# Fitting a minibinder to an LppA-like lipoprotein

An exposed β-sheet poses a mixed chemical problem. On this LppA-like lipoprotein from Streptomycetaceae, leucine, isoleucine and methionine side chains lie among charged and polar ones, with loops along the border. A binder must suit both kinds of surface within a small area. Ours has 64 residues and meets the site with four strands.

Target sequence: MTATPTRLSRRLACTALLVAMLGACSSTPTDRNDTPPVKSKADAQTWAQQITEHMARTAGIEIDPTTVDALFTPCTGRNGETATDDRYILMYSVKSSVPRAQHPEAVRKVRDMLVGEGLTVEGYREFVDGKPDALVDAVHPNSRYTATAETSGSGDRMYLGIITPCLLPPPASVSPTSTS

Starting binder: EKEVKVFASRSGKWSQVIIEIDGDRVTAFIFLLNGRLKKLYSDSYDKTLAELKKEDPELEQIEQ

A model of the two together, with the target as the first chain:
Amino acid sequence: MTATPTRLSRRLACTALLVAMLGACSSTPTDRNDTPPVKSKADAQTWAQQITEHMARTAGIEIDPTTVDALFTPCTGRNGETATDDRYILMYSVKSSVPRAQHPEAVRKVRDMLVGEGLTVEGYREFVDGKPDALVDAVHPNSRYTATAETSGSGDRMYLGIITPCLLPPPASVSPTSTS
Amino acid sequence: EKEVKVFASRSGKWSQVIIEIDGDRVTAFIFLLNGRLKKLYSDSYDKTLAELKKEDPELEQIEQ
């Protein structure tokens, strides 16, 4: 019997936060509808493309470039309000011809890659009723993007997808005059 | 081929909902207020929307 190792990242950083004391209550919760992270549509799409290419390389599958689908859709506010700015969600996807028998292994490899990059898996399967029908859904805890790999359609195709959180493109004008 | 429908959550239960219809495969993307995304998979748009409206009766389709 060996002793259990301590996981000791000198990360008792929580101790320092403890000193900040709970009695202050002066930390007002920030509204969750604060300004979204800034990222241009072009940068978001390039970034999503790079992630799906990495997923495909990891799974040993080949993206069909004619299947690229990039949809920019508006974000809505907390009560369904339309924002007055150009905030958006990117839903980016590609497909790959992959024999259905390979889908479970492909998704498993993608899952391991996504976990290794710090994403949290929120949906996972390899089979439905004993037949290959694979899915991994994962979300990055900080940047909040979602990555998906799944069986698509009749079975010899896979879908690789990235969905961003609500993002705000940078201002088109950098003029210091604030025009509303 | 592929069809996308966008919904506002007027109650504020969700940030928004997007339903994607790709042949007989229906996927609902539920954008939660904490920035997380929940996905529901189905083969029926009508059943998917009905289930979502049970949780949020004020879910309302908006223009695309």

All structures and outcomes here are computed predictions, and no binding has been measured. Each design is made from, and compared with, the parent sequence, meaning the best so far. Changed residues always belong to the binder, and target residues are labelled as such.

## Ser9Thr and Ile62Asn

Ser9, in strand 1, grazes target Arg78, Asn79 and Gly80, while loop residue Ile62 brushes target Thr76. It seems that Ser9Thr and Ile62Asn together are inconsequential for predicted binding. Thr9 gains a backbone hydrogen bond with target Gly80, to no evident benefit, and the parent sequence stays.

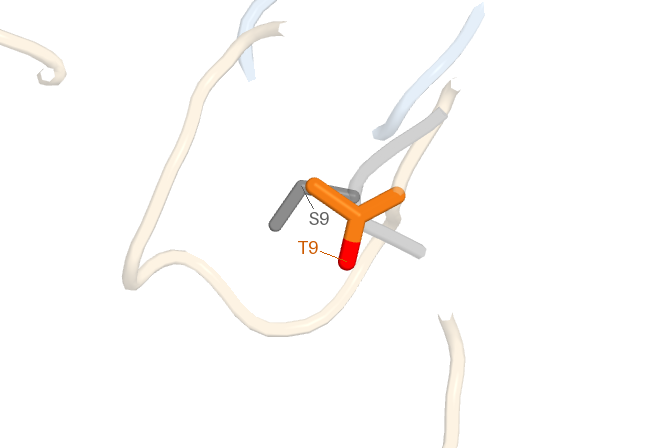
Ser9Thr, with the old side chain gray and the new one orange; target residues, blue in other close-ups, are too distant to be drawn. Throughout, dashed lines are the polar contacts of just the one model drawn; the discussion ignores those that don't recur across predictions.

## Gly35Asp and Leu37Thr

In strand 4, Gly35 lies near target Arg144, and Leu37 rests against target Thr146 and Ile163. With Gly35Asp and Leu37Thr installed, the binder is predicted to be inferior, and both are dropped. Its placement becomes uncertain. Losing either glycine's backbone freedom or leucine's nonpolar contact could be responsible.

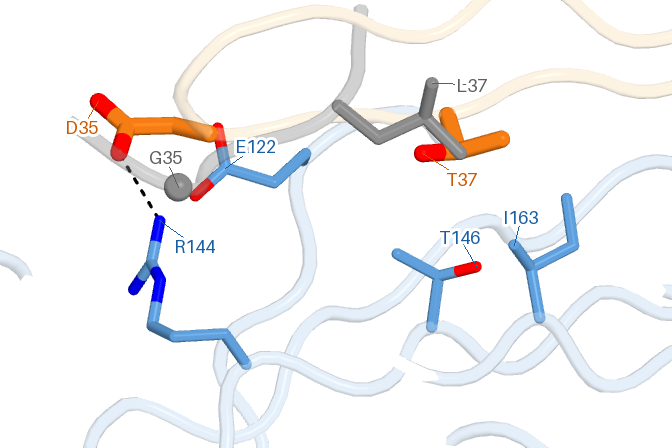
Leu37Thr and Gly35Asp, with target Glu122, Arg144, Thr146 and Ile163.

## Arg25Lys and Lys39Thr

Arg25, in strand 3, forms a salt bridge with target Glu150, as Lys39, in strand 4, does with target Asp137. Assessed with Arg25Lys and Lys39Thr, the modelled binder performs like the parent sequence, which is retained. Lys25 keeps its bridge, whereas Thr39 hardly reaches the aspartate, suggesting that the latter charge pair is dispensable here.

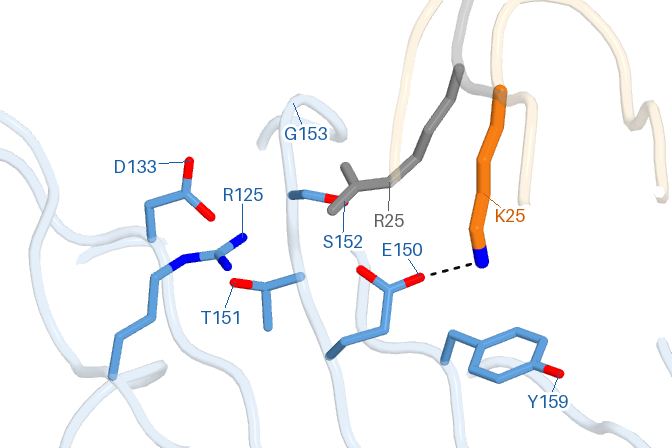
Arg25Lys, with target residues including Arg125, Glu150 and Thr151.

## Gln16Asn

Gln16, in strand 2, hydrogen-bonds to the backbone of target Pro74. The shortening change Gln16Asn appears inconsequential for predicted binding and is not kept. Asn16 preserves that bond and adds one to target Thr76, so either amide seems to serve.

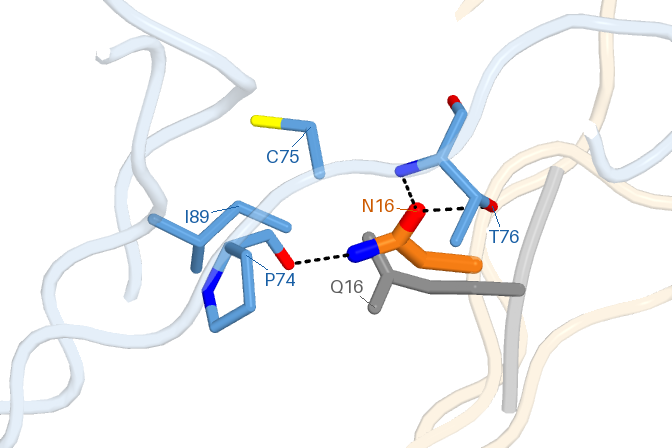
Gln16Asn, with target Pro74, Cys75, Thr76 and Ile89.

## Phe29Met and Gly35His

Phe29, in strand 3, lies against target Met91 and Ile163, and Gly35 skims target Arg144. With Phe29Met and Gly35His installed, the binder is expected to be far inferior, so the parent sequence stands. No reliable arrangement of the complex emerges, and the two effects cannot be separated.

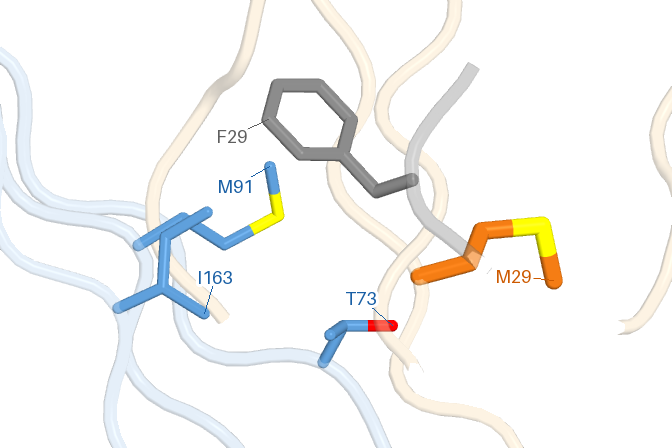
Phe29Met laid onto the parent's pose, with target Thr73, Met91 and Ile163.

## Phe31Tyr and Leu37Ala

Phe31, in strand 3, covers target Ile89 and shares target Ile163 with Leu37. Assessed with Phe31Tyr and Leu37Ala, the binder underperforms the parent sequence in prediction and is set aside. Its position is unresolved. Adding a hydroxyl and trimming a leucine could each spoil the match to these nonpolar residues.

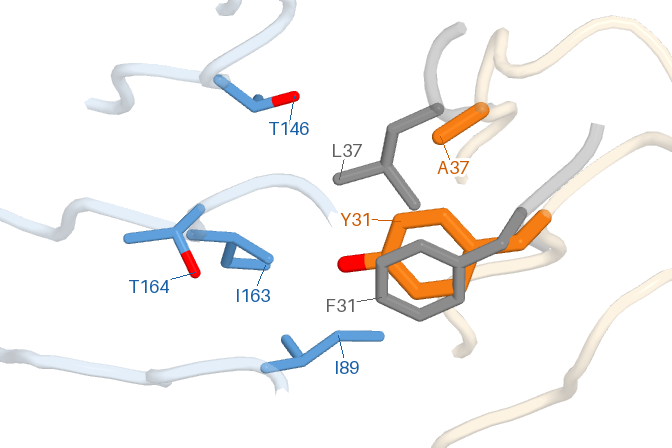
Phe31Tyr and Leu37Ala, with target Ile89, Thr146, Ile163 and Thr164.

## Val4Tyr

Val4, in strand 1, contacts target Leu71. It seems that Val4Tyr is favorable to predicted binding, and this design becomes the parent sequence. Tyr4 keeps the leucine contact while also lying against target Asp69 and hydrogen-bonding to it. Binder Ile18 gains contact with target Thr73, although binder Lys2 loses its salt bridge to target Asp69. A longer side chain with a polar tip probably suits these adjoining nonpolar and acidic surfaces.

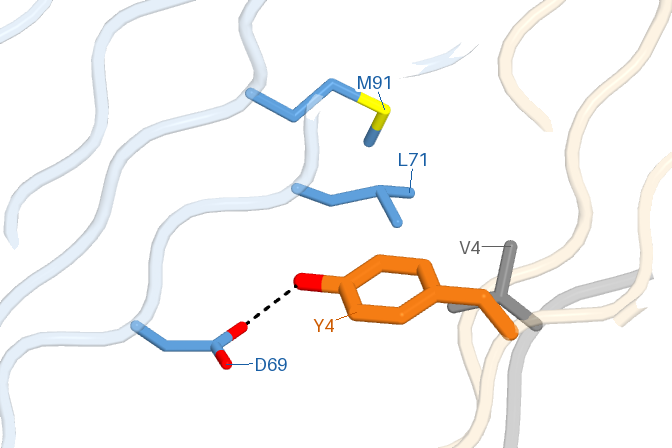
Val4Tyr, with target Asp69, Leu71 and Met91.

## Arg10Lys and Arg36Thr

Loop residue Arg10 brushes target Thr82. Arg36, in strand 4, pairs with target Glu122 but sits near the like charge of target Arg144. With Arg10Lys and Arg36Thr installed, the binder is predicted to be equivalent, and neither is kept. The binder shifts, Lys10 has no lasting partner, and binder Ser15 hydrogen-bonds to target Arg32. Thr36 gives up both an attraction and a repulsion, which may cancel.

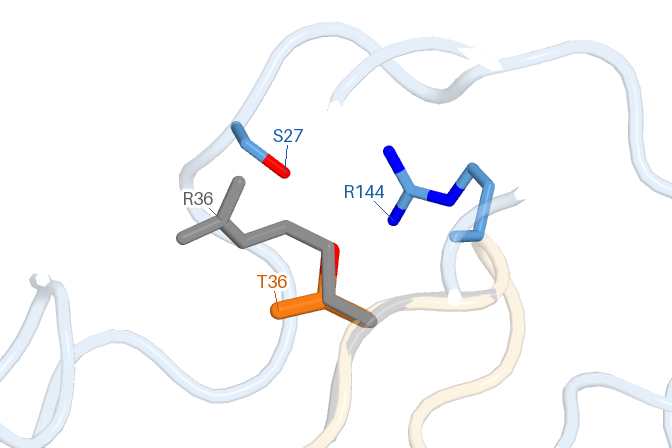
Arg36Thr, with the parent laid onto the new pose beside target Ser27 and Arg144.

## Asn34Asp

Asn34 occupies a loop and makes no persistent target contact. Assessed with Asn34Asp, the modelled binder matches the parent sequence, which stays. Asp34 just reaches target Thr30. Elsewhere, binder Ser15 engages target Arg32 while binder Arg36 loses its salt bridge, perhaps an even exchange.

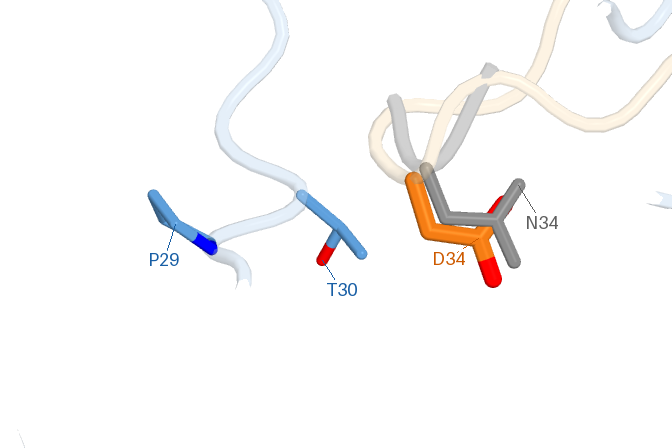
Asn34Asp, with target Pro29 and Thr30.

## Arg25Pro

In the present parent sequence, Arg25 pairs with target Asp133, close to target Arg125. Arg25Pro appears unfavorable to predicted binding and is dropped. Pro25 holds no stable contact, and binder Lys2 and Ile18 leave target Tyr159 and Thr73, respectively. Proline lacks the charge that lysine preserves, as well as a backbone NH for strand pairing; either may matter.

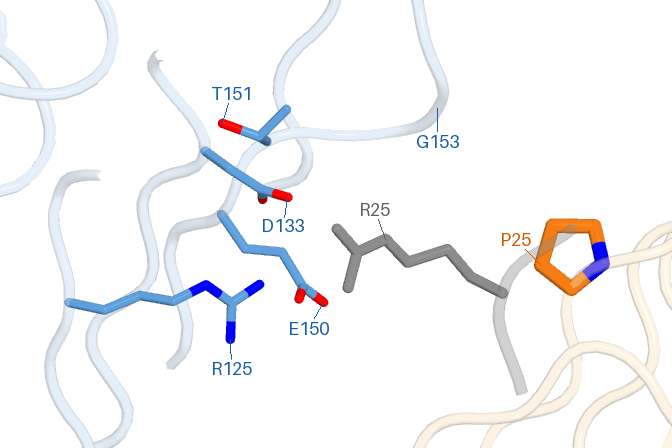
Arg25Pro, with target residues including Arg125, Asp133 and Glu150.

## Asp22Thr

Asp22, in strand 2, forms a salt bridge with target Lys95. With Asp22Thr installed, the binder is expected to be inferior, so aspartate stays. The complex can no longer be modelled with confidence, suggesting that this charge pair helps to locate the binder.

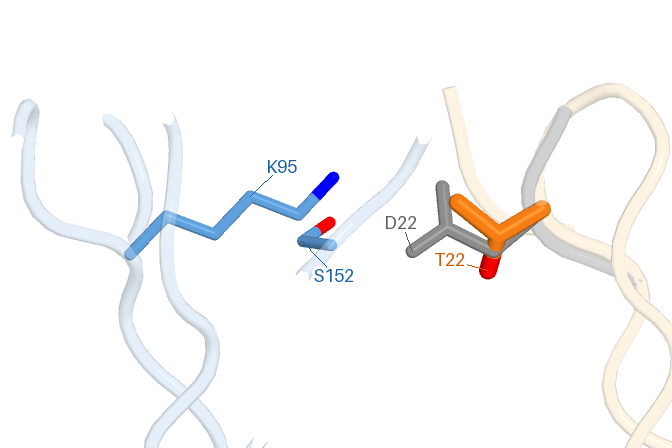
Asp22Thr laid onto the parent's pose, with target Lys95 and Ser152.

## Val6His and Phe29Asn

Val6, in strand 1, grazes target Thr73, while Phe29 presses against target Met91 and Ile163. Assessed with Val6His and Phe29Asn, the binder far outperforms the parent sequence in prediction and replaces it.

His6 only skims target Leu71 and Thr73, and Asn29 makes slight contact with the ring's former partners. Binder Glu20 now settles against target Met91, while binder Lys39 loses its salt bridge and its hydrogen bond to target Thr148. These contacts do not readily explain so large a gain. Removing the ring may let the sheets fit better, but neither change can be credited alone.

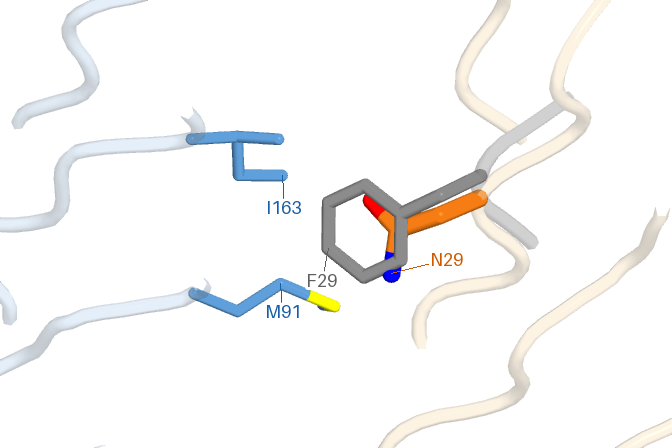
Phe29Asn, with target Met91 and Ile163.

## Lys39Asn

Lys39 still lies along target Asp137. It seems that Lys39Asn is unfavorable to predicted binding, so lysine stays. Asn39 scarcely reaches the aspartate. Lost length or charge may contribute, but the earlier design containing Thr39 tolerates both losses, so the cost probably depends on the replacement or the surrounding sequence.

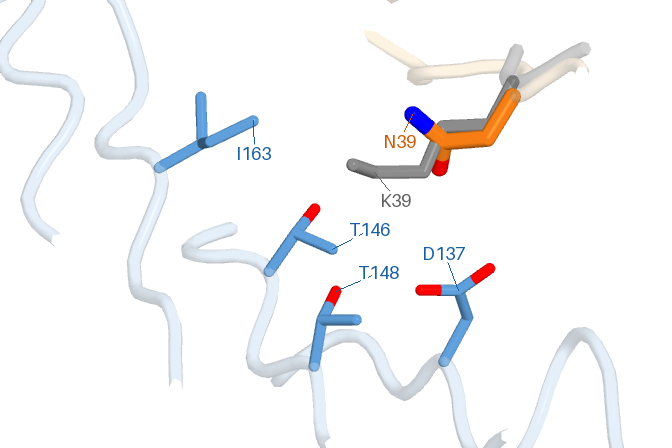
Lys39Asn, with target Asp137, Thr146, Thr148 and Ile163.

## Tyr4Arg

Tyr4 contacts target Leu71 and hydrogen-bonds to target Asp69. With Tyr4Arg installed, the binder is predicted to be equivalent, and tyrosine is retained. Arg4 rests on the leucine and forms a salt bridge with the aspartate. Both side chains offer a nonpolar stretch ending in a hydrogen-bond donor, which may explain the tie.

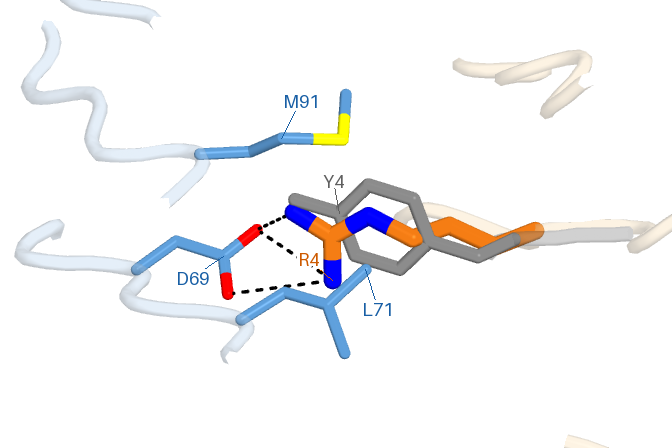
Tyr4Arg, with target Asp69, Leu71 and Met91.

## Asn29Trp and Gln64Ser

Asn29 lightly contacts target Met91 and Ile163, and the terminal Gln64 brushes target Thr73 and Pro74. Assessed with Asn29Trp and Gln64Ser, the modelled binder falls far below the parent sequence and is discarded. Ser64 has no regular partner. Trp29 lies against both nonpolar residues, but binder Glu20 leaves target Met91 and binder Tyr41 loses its hydrogen bond to target Asp137. Bulk at position 29 may disturb neighboring contacts, though its effect is not isolated.

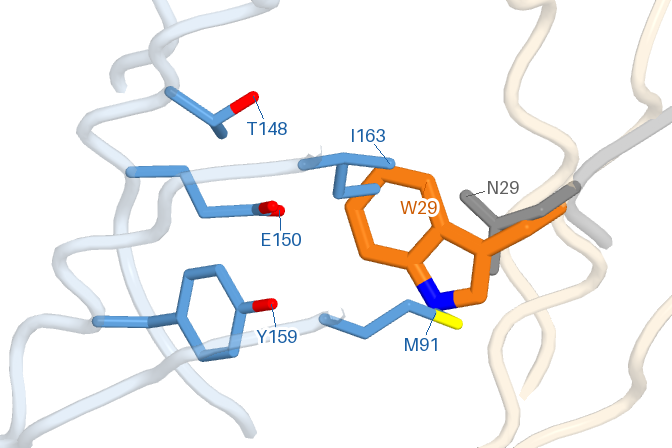
Asn29Trp, with target residues including Met91, Tyr159 and Ile163.

## Asn34Gln and Gly35Ser

Neither Asn34 nor Gly35 consistently touches the target in this parent sequence. Together, Asn34Gln and Gly35Ser appear strongly unfavorable to predicted binding and are dropped. The binder has no dependable placement, and direct contacts offer no explanation. Every design replacing Gly35 fares poorly, hinting that the entry to strand 4 needs glycine's flexibility or small size, although each carries a second change.

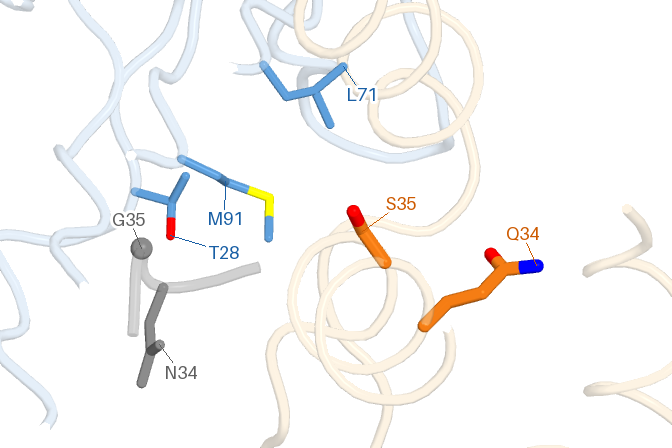
Asn34Gln and Gly35Ser laid onto the parent's pose, with target Thr28, Leu71 and Met91.

## Ser15Ala

Ser15, in strand 2, hydrogen-bonds to target Thr76 through both backbone and side chain. With Ser15Ala installed, the binder is predicted to be superior, and the change is kept. Ala15 retains the backbone bond and nestles against target Arg32, which now also hydrogen-bonds to binder Gln16 and the backbone of binder Leu33. Removing the hydroxyl may allow this target loop to settle closer.

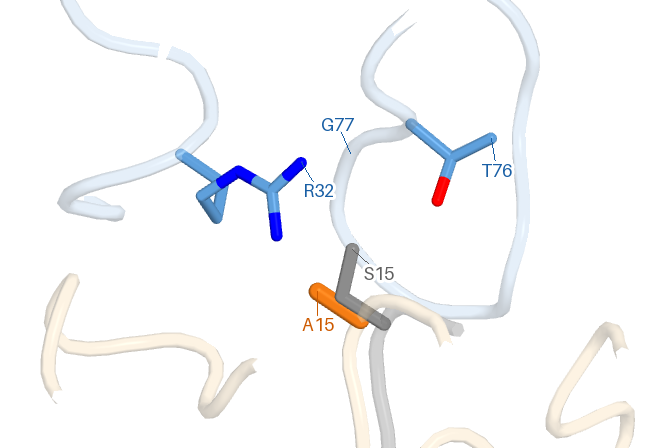
Ser15Ala, with target Arg32, Thr76 and Gly77.

## The resulting sequence

The best design overall carries Val4Tyr, Val6His, Ser15Ala and Phe29Asn. It is predicted to bind far better than the starting binder, with a confidently modelled interface.

Final binder: EKEYKHFASRSGKWAQVIIEIDGDRVTANIFLLNGRLKKLYSDSYDKTLAELKKEDPELEQIEQ

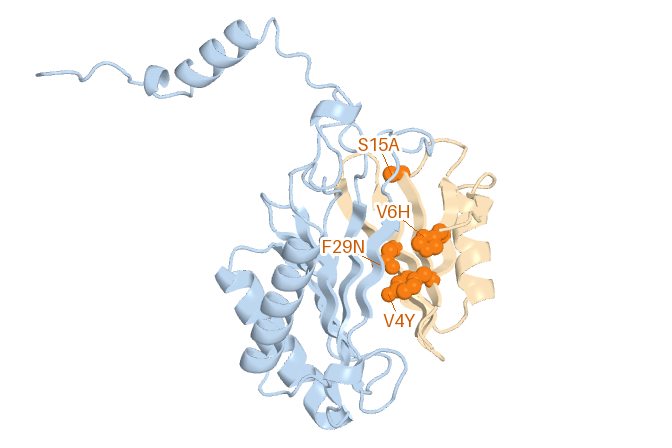
The final complex, with the target pale blue, the binder pale orange and side chains that differ from the start as orange spheres.

## What this target wants from a binder

The predictions favor nonpolar cover for the target's sheet: binder Ile18 on target Met91, binder Phe31 on target Ile89 and Ile163, and binder Leu37 on target Thr146 and Ile163. Where nonpolar and acidic residues adjoin, they favor long side chains with polar tips. Tyrosine or arginine at binder position 4 spans target Leu71 and Asp69, and binder Tyr41, never varied, similarly spans target Leu135 and Asp137.

Around these contacts, the favored binder has aspartate at 22 facing target Lys95, arginine or lysine at 25 near target Glu150, and lysine over asparagine at 39. Against the target loops, alanine at 15 and an amide at 16 serve well. Asparagine at 29 is favored in combination with histidine at 6.

The predictions argue against proline at binder position 25 and against removing the charge at 22. With less certainty, because the changes come in pairs, they also discourage placing a large ring at 29, shortening Leu37 or replacing Gly35.